# Tuning a nanobody against a ParE-like toxin

The target is a ParE-like toxin domain protein from a type II toxin-antitoxin system of Pseudomonadota: MKPNYKPPFSRFVKKAHKPLQLAIEDAVEEICENPEIGEAKVGDLTGIWVYKFKFNRQEYLVAYRPPTPVETEQGAKVELLIIDFYQVGSHENFYDELKRYLRAEG

The starting binder is a 118-residue nanobody: EVQLVESGGGLVQAGGSLRLSCAASGSSVNTFLMRWYRQAPGKQRELVASIWRRGSTNYVDSVKGRFTISRDNAENTLYLQMNSLKPEDTAVYYCWDLTFYDINVEYWGQGTQVTVSS

Predicted complex (target, then binder):
Amino acid sequence: MKPNYKPPFSRFVKKAHKPLQLAIEDAVEEICENPEIGEAKVGDLTGIWVYKFKFNRQEYLVAYRPPTPVETEQGAKVELLIIDFYQVGSHENFYDELKRYLRAEG
Amino acid sequence: EVQLVESGGGLVQAGGSLRLSCAASGSSVNTFLMRWYRQAPGKQRELVASIWRRGSTNYVDSVKGRFTISRDNAENTLYLQMNSLKPEDTAVYYCWDLTFYDINVEYWGQGTQVTVSS
Repeated sequence: MKPNYKPPFSRFVKKAHKPLQLAIEDAVEEICENPEIGEAKVGDLTGIWVYKFKFNRQEYLVAYRPPTPVETEQGAKVELLIIDFYQVGSHENFYDELKRYLRAEG
Repeated sequence: EVQLVESGGGLVQAGGSLRLSCAASGSSVNTFLMRWYRQAPGKQRELVASIWRRGSTNYVDSVKGRFTISRDNAENTLYLQMNSLKPEDTAVYYCWDLTFYDINVEYWGQGTQVTVSS
């Protein structure tokens, strides 16, 4: 599977110092190896999953969309499967910012 | 800005071995996710193998057990050890690098030809 980074995710990573960037890279790898490792969201966030990890006693969230069952059947080759990464950040305001981004994206 | 240069391709008999190298250079070298792709004449480019920064690897089923992807992080060099080569492995092999710091910027090498004769 190949990660695809949405702008909020990329902006956060660019501003993070190197040790945090490495922790986020590890989280992306874990998600790509096992897309079901996170928690599936409901309601306004249906289709979005969230994975949590700790770094320097701070909890960070990663919002992503795994391939759907339909996309998995259509993309039988692993290289055709994509995981969209929407956002990474600490818990404060994470879900409100994520919902704003998703509404703006349509 | 990353530059990828492949080497080690050539002509080999079926059952033989080759080792491909990909030297990565530039001011923004990123070893987060690197891959080998190949493209046979008249076919679409396909994934062969992947390696993540922590060393996790993935392979397409047709090469599992025959090919090994590896990386030397100190020299920013990606390898593909190809054993038990078959005529079906004949293709141009491409090195690929996905940056983590820029939005989905992918870098490609120019490719190295591998030809496996019967």

The site includes the target's N-terminal M1 and strand K2 to Y5, a helical patch around F9, S10 and V13, and an acidic helical face running from Q21 to E33. The nanobody lays CDR3 across the strand and the patch, with its F100 reaching target Y5, F9, V13, I24 and E25. CDR2 and the CDR1 residue F32 meet the acidic face. Numbering is sequential along each chain and follows no antibody scheme.

Every structure and binding effect here comes from computation rather than measurement. Each candidate is built on, and compared with, the best design so far, called the reference.

## L98K/E106T

This pair of CDR3 substitutions is strongly disfavored by the calculation. In the reference, binder L98 rests against target P3, and binder E106 forms a salt bridge with target K2. The candidate cannot be placed reliably on the target, so its contacts are unknown. Adding a positive charge and removing a negative one near K2 may be the trouble, but the effects cannot be separated.

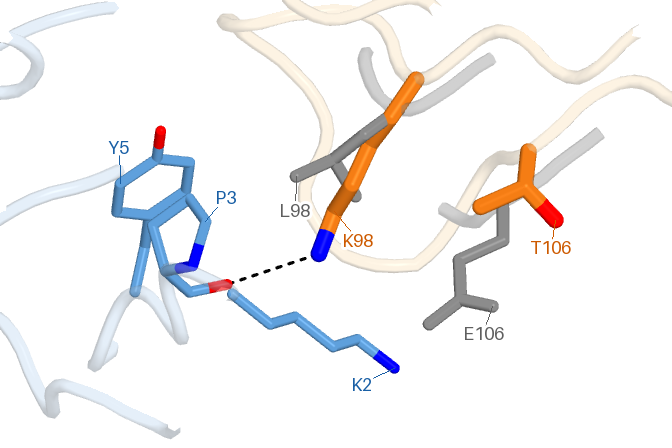
L98K/E106T near target K2, P3 and Y5, with old side chains in gray, new ones in orange and target residues in blue. Dashes in these pictures mark polar contacts in a single prediction; the discussion ignores those that don't recur across predictions.

## R54L

R54L, in CDR2, is predicted to be deleterious. Leucine still touches target D26 and E29, but cannot make arginine's salt bridges to D26 and E30. The hydrogen bond to target E33 also passes from binder S56 to W52. This acidic surface seems to reward charge as well as contact.

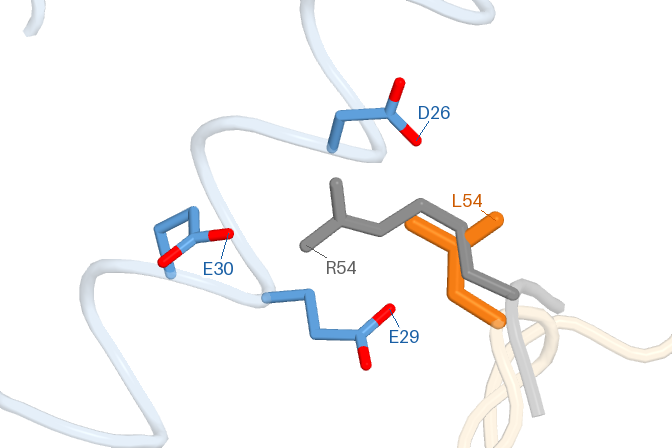
R54L beside target D26, E29 and E30.

## M34R

The calculation favors M34R in CDR1, and it enters the reference. Neither methionine nor arginine makes lasting contact with the target. Elsewhere, binder I103 gains contact with target Y5 and V13, while binder N104 loses its hydrogen bond to target N4. The effect may be indirect, through the seating of the loops, though the contacts do not establish that.

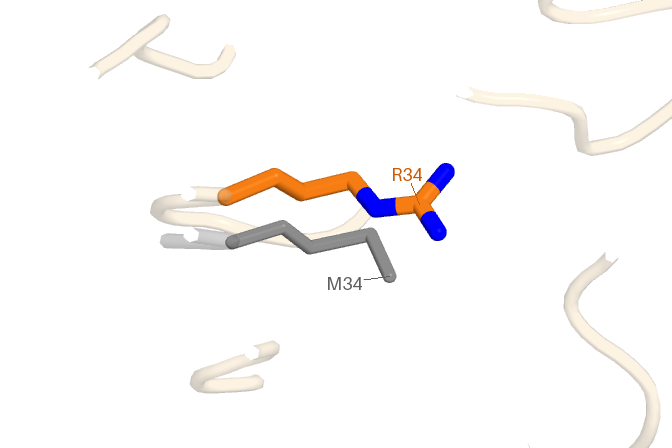
M34R, with no target residue near enough to draw.

## W52F/N104G

Combining W52F in CDR2 with N104G in CDR3 is predicted to be strongly deleterious. The smaller ring at 52 keeps target E29 but loses C32. Glycine gives up asparagine's hydrogen bond to the backbone of target Y5 and only grazes that residue, while binder I103 loses target V13. With both loops losing contact at once, neither substitution can be blamed alone.

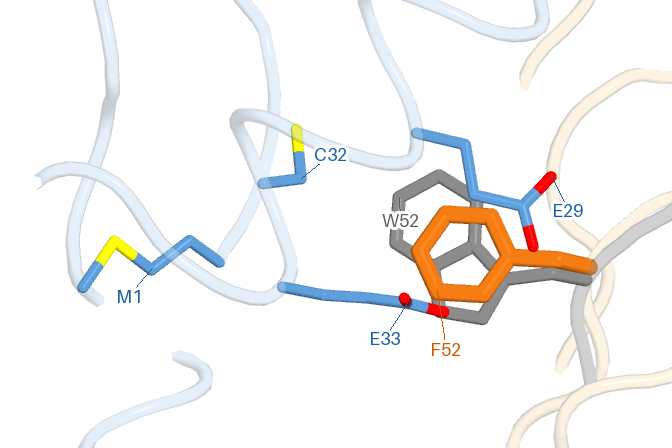
W52F beside target M1, E29, C32 and E33.

## R53K/I103M

R53K in CDR2 together with I103M in CDR3 is predicted to be beneficial, and both are carried forward. Lysine lies against target E25 and keeps that salt bridge, but drops arginine's bridge to D26 and hydrogen bond to the L22 backbone. Neighboring binder R54 gains a salt bridge with target E33.

Methionine touches target Y5, S10 and V13, just as isoleucine does. Its flexible, unbranched chain may fit them more comfortably, but the gain belongs to the pair.

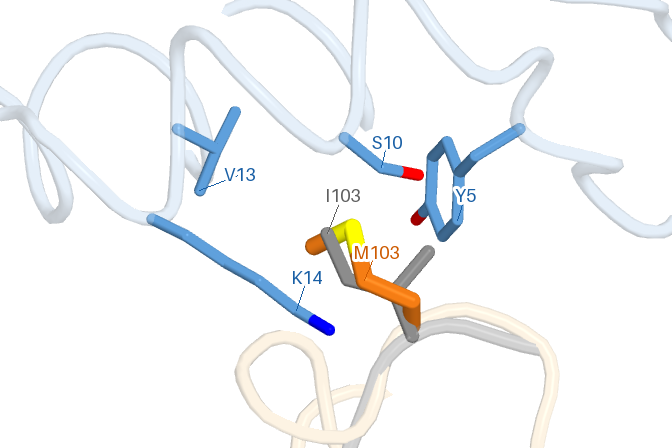
I103M beside target Y5, S10, V13 and K14.

## M103W

The CDR3 substitution M103W is strongly disfavored. Tryptophan keeps target S10 and reaches R11, but leaves Y5 and V13. The rigid indole is probably too large to settle where isoleucine and methionine sit. A restored hydrogen bond from binder N104 to target N4 does not make up the difference.

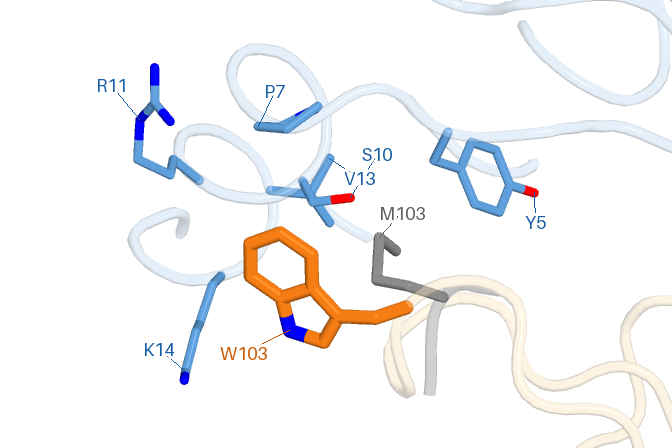
M103W among target Y5, P7, S10, R11, V13 and K14.

## N104G

On its own, N104G is predicted to be neutral, so the reference keeps asparagine. Glycine again loses the hydrogen bond to the target Y5 backbone, along with most contact with the strand. Target F9 now meets binder M103 instead of F100. The hydrogen bond appears dispensable in this background, perhaps because a more flexible CDR3 can adjust.

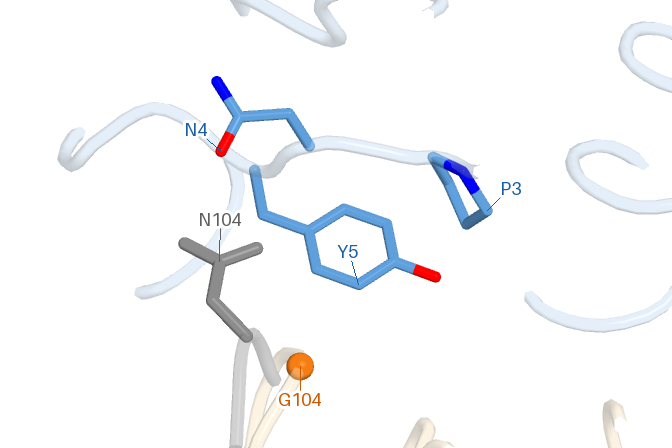
N104G alongside target P3, N4 and Y5.

## Y101L

Y101L, in CDR3, is favored by the calculation and becomes part of the reference. Both side chains lean on target Q21, so that contact needs no aromatic ring. Binder V60 gains contact with target K77, while binder S56 loses its hydrogen bond to target E33. These shifts do not clearly explain the gain.

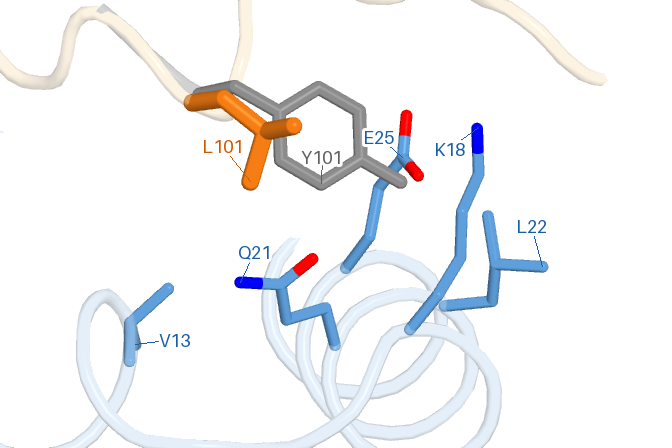
Y101L with target V13, K18, Q21, L22 and E25.

## F32R

The prediction for F32R in CDR1 is strongly deleterious. Phenylalanine lies across target E25 and V28, whereas arginine forms a salt bridge with E25 and leaves V28. Binder K53 no longer nestles against E25, and binder L47 and V60 lose target E79 and K77, respectively. Even on an acidic helix, an extra charge pair seems a poor trade for nonpolar cover of V28.

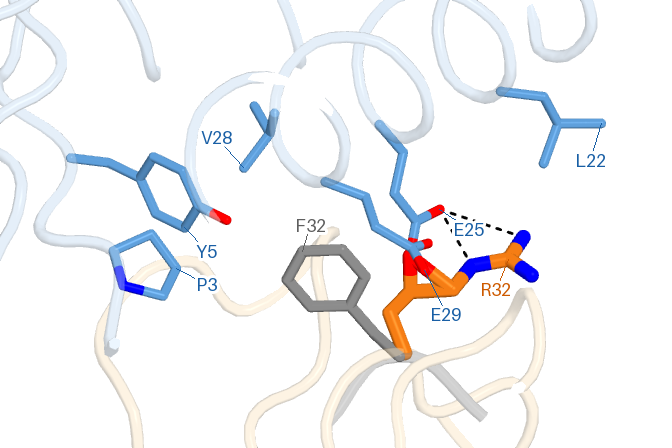
F32R near target Y5, E25, V28 and E29.

## L98Q

L98Q, in CDR3, is predicted to be beneficial and is carried forward. Leucine sits against target P3, while glutamine only brushes K2 and P3. The hydrogen bond between binder S56 and target E33 returns. A neutral, polar side chain may suit the surroundings of K2, but the lighter local contact does not itself explain the result.

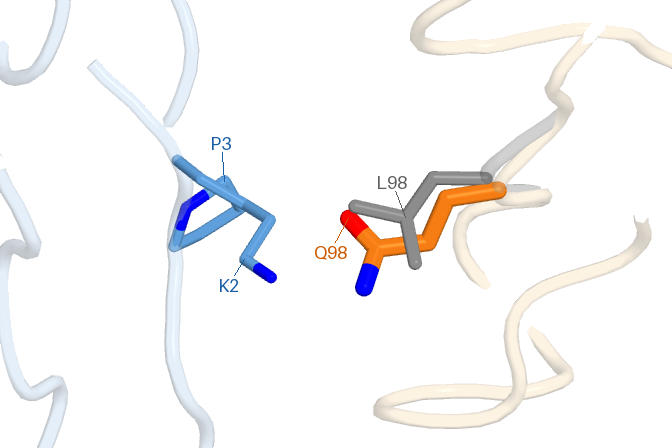
L98Q next to target K2 and P3.

## F32Y

The calculation disfavors F32Y. Tyrosine preserves this CDR1 position's contacts with target E25 and V28, although binder K53 loses its close fit against E25. The added hydroxyl may crowd the site or be costly to shield from water.

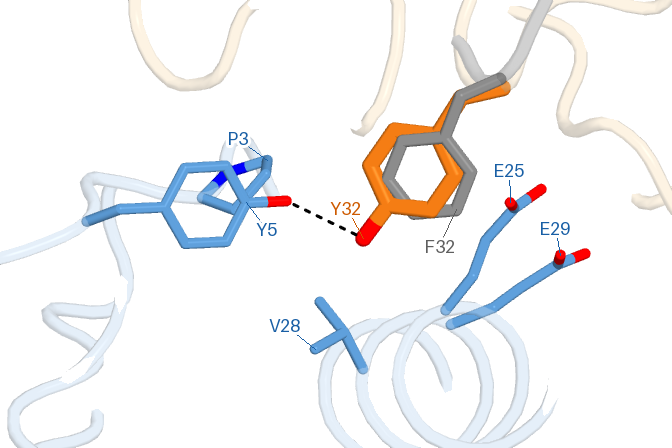
F32Y with target P3, Y5, E25, V28 and E29.

## N104F

N104F is predicted to be strongly deleterious. Phenylalanine cannot hydrogen-bond to the target Y5 backbone, and instead spreads over Y5, S10 and V13. Its CDR3 neighbor M103 loses Y5 and S10 and meets target K14, while binder W96 loses target K2. Since glycine is tolerated here, displacement of M103 is a likelier cause than the missing hydrogen bond.

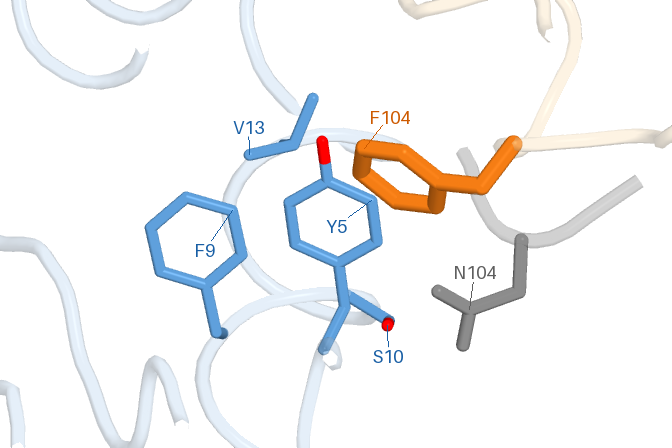
N104F near target Y5, F9, S10 and V13, with the old binder laid onto the new pose.

## W52F

Taken alone, W52F is predicted to be neutral, and tryptophan stays in CDR2. This time phenylalanine holds both target E29 and C32. Binder F32 and S56 also pick up E29, and binder L33 reaches target K2. Each half of W52F/N104G is thus tolerated separately, so the pair's penalty may reflect either the combination or the earlier background.

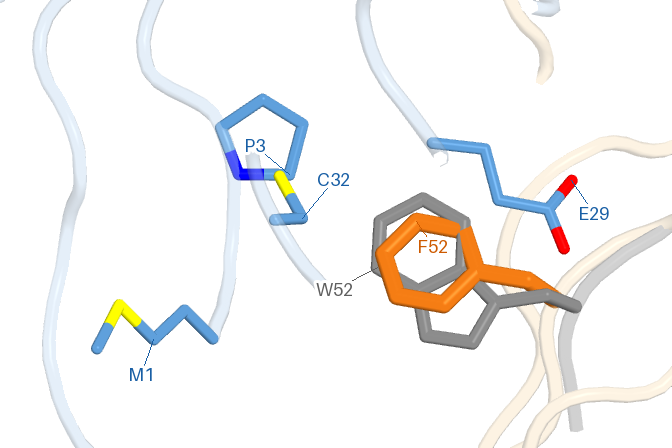
W52F beside target M1, P3, E29 and C32.

## F32H

F32H is disfavored by the calculation. Histidine retains target E25 and V28 and adds a hydrogen bond to Y5, while binder L33 and W52 gain target K2 and P3, respectively. The added contacts do not explain a loss. Together with arginine and tyrosine, histidine suggests that this CDR1 position prefers a wholly nonpolar ring.

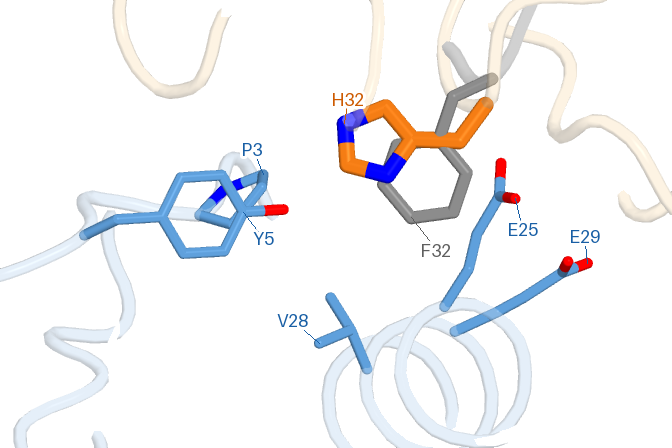
F32H among target P3, Y5, E25, V28 and E29.

## K53Y

In CDR2, K53Y is predicted to be strongly deleterious. Lysine lies along target E25 and pairs with its charge, whereas tyrosine loses E25 and makes only glancing contact with E29. Arginine also bridges to E25, so a long, positive side chain is probably what this position needs.

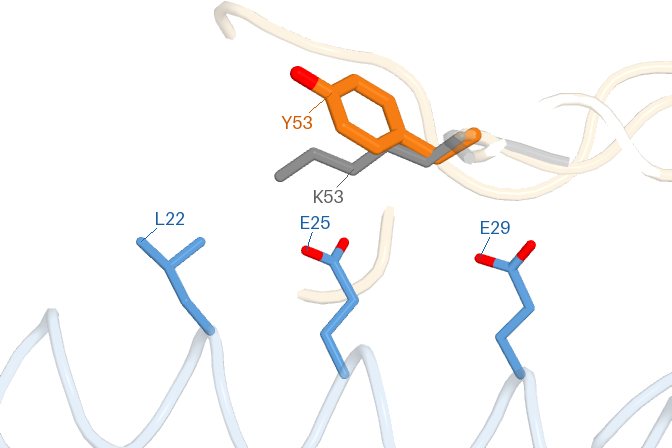
K53Y near target L22, E25 and E29.

## E106D

The CDR3 substitution E106D is disfavored. Both acids form a salt bridge with target K2, so the contacts offer no direct explanation. Aspartate is shorter by a methylene group and may reach the lysine with poorer geometry.

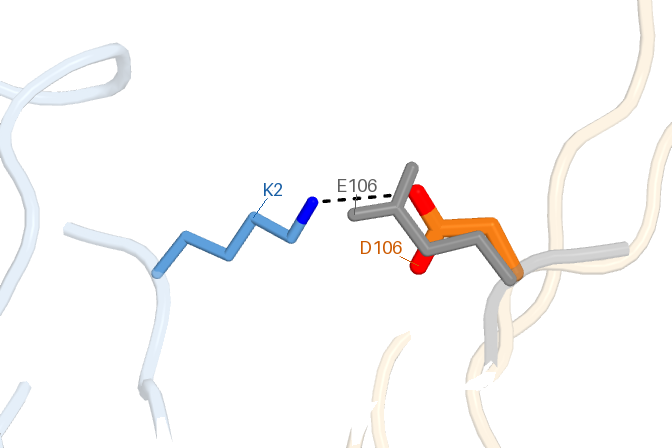
E106D next to target K2.

## N104T

The calculation strongly disfavors N104T. Threonine loses both the fit against target Y5 and the hydrogen bond to its backbone, finding no stable partner. Elsewhere in CDR3, W96 and E106 let go of target K2, and new contacts from binder W52 to P3 and M103 to F9 do not compensate. Branching close to the backbone may distort the loop in a way that asparagine and glycine avoid.

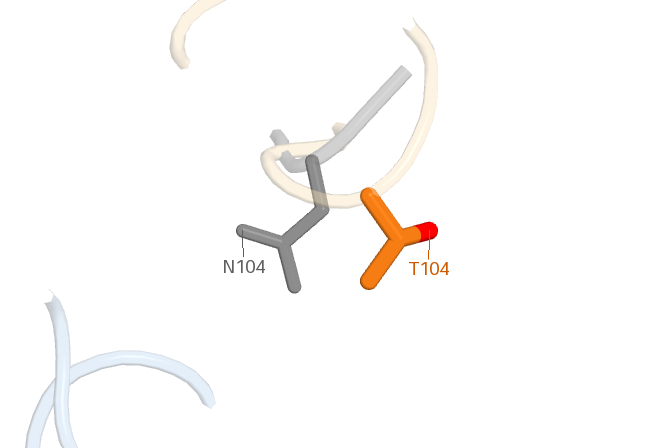
N104T, with the old binder laid onto the new pose and no target residue near enough to draw.

## E106K

E106K is predicted to be strongly deleterious. The salt bridge with target K2 disappears, the new lysine finds no lasting contact, and the nanobody shifts. Binder L47 loses target E79, W96 loses K2, and N104 loses its hydrogen bond to Y5, although CDR2 gains contacts with target P3, D26 and E29. Repulsion between the new lysine and K2 is a plausible trigger.

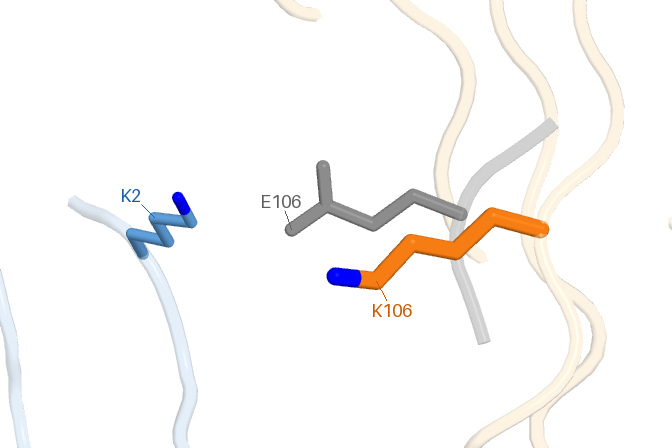
E106K with target K2.

## The final design

The best design is the reference established by L98Q. It carries M34R/R53K/L98Q/Y101L/I103M, is strongly favored over the start by the calculation, and has a confidently predicted interface.

Its sequence is: EVQLVESGGGLVQAGGSLRLSCAASGSSVNTFLRRWYRQAPGKQRELVASIWKRGSTNYVDSVKGRFTISRDNAENTLYLQMNSLKPEDTAVYYCWDQTFLDMNVEYWGQGTQVTVSS

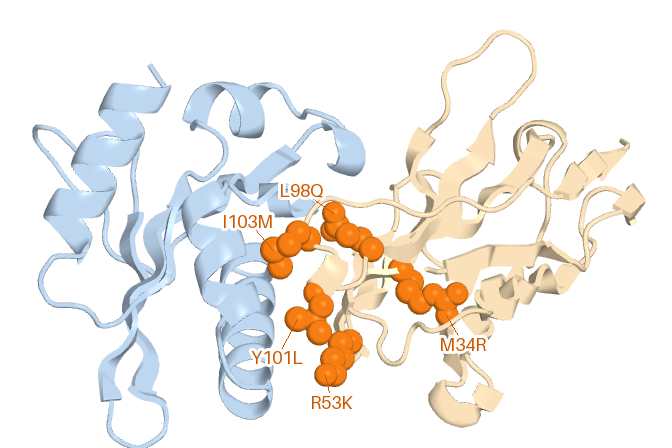
The final complex, with the target in pale blue, the binder in pale orange and side chains that differ from the start as orange spheres.

## What this target wants from a binder

The predictions favor matching charge at both ends of the site. Binder K53 and R54 supply positive side chains for target E25, E29 and E30. Binder E106 answers target K2, where glutamate is preferred to aspartate and far preferred to lysine.

Between these ends, the predictions favor well-fitted nonpolar groups. Binder position 32 does best with phenylalanine over target V28, position 52 accepts tryptophan or phenylalanine, and position 103 suits a medium-sized chain such as methionine against target Y5 and V13. Binder F100 spans the center of the modelled interface, with R35 and W96 at the target's N-terminus, though none of these is varied. Position 104 accepts asparagine or glycine. Binder R34, Q98 and L101 are each favored without an evident gain in direct contact.

The changes to avoid, by these predictions, are removing the positive charge at 53 or 54, shortening or reversing the acid at 106, adding polarity at 32, placing tryptophan at 103, and putting a bulky or branched residue such as phenylalanine or threonine at 104.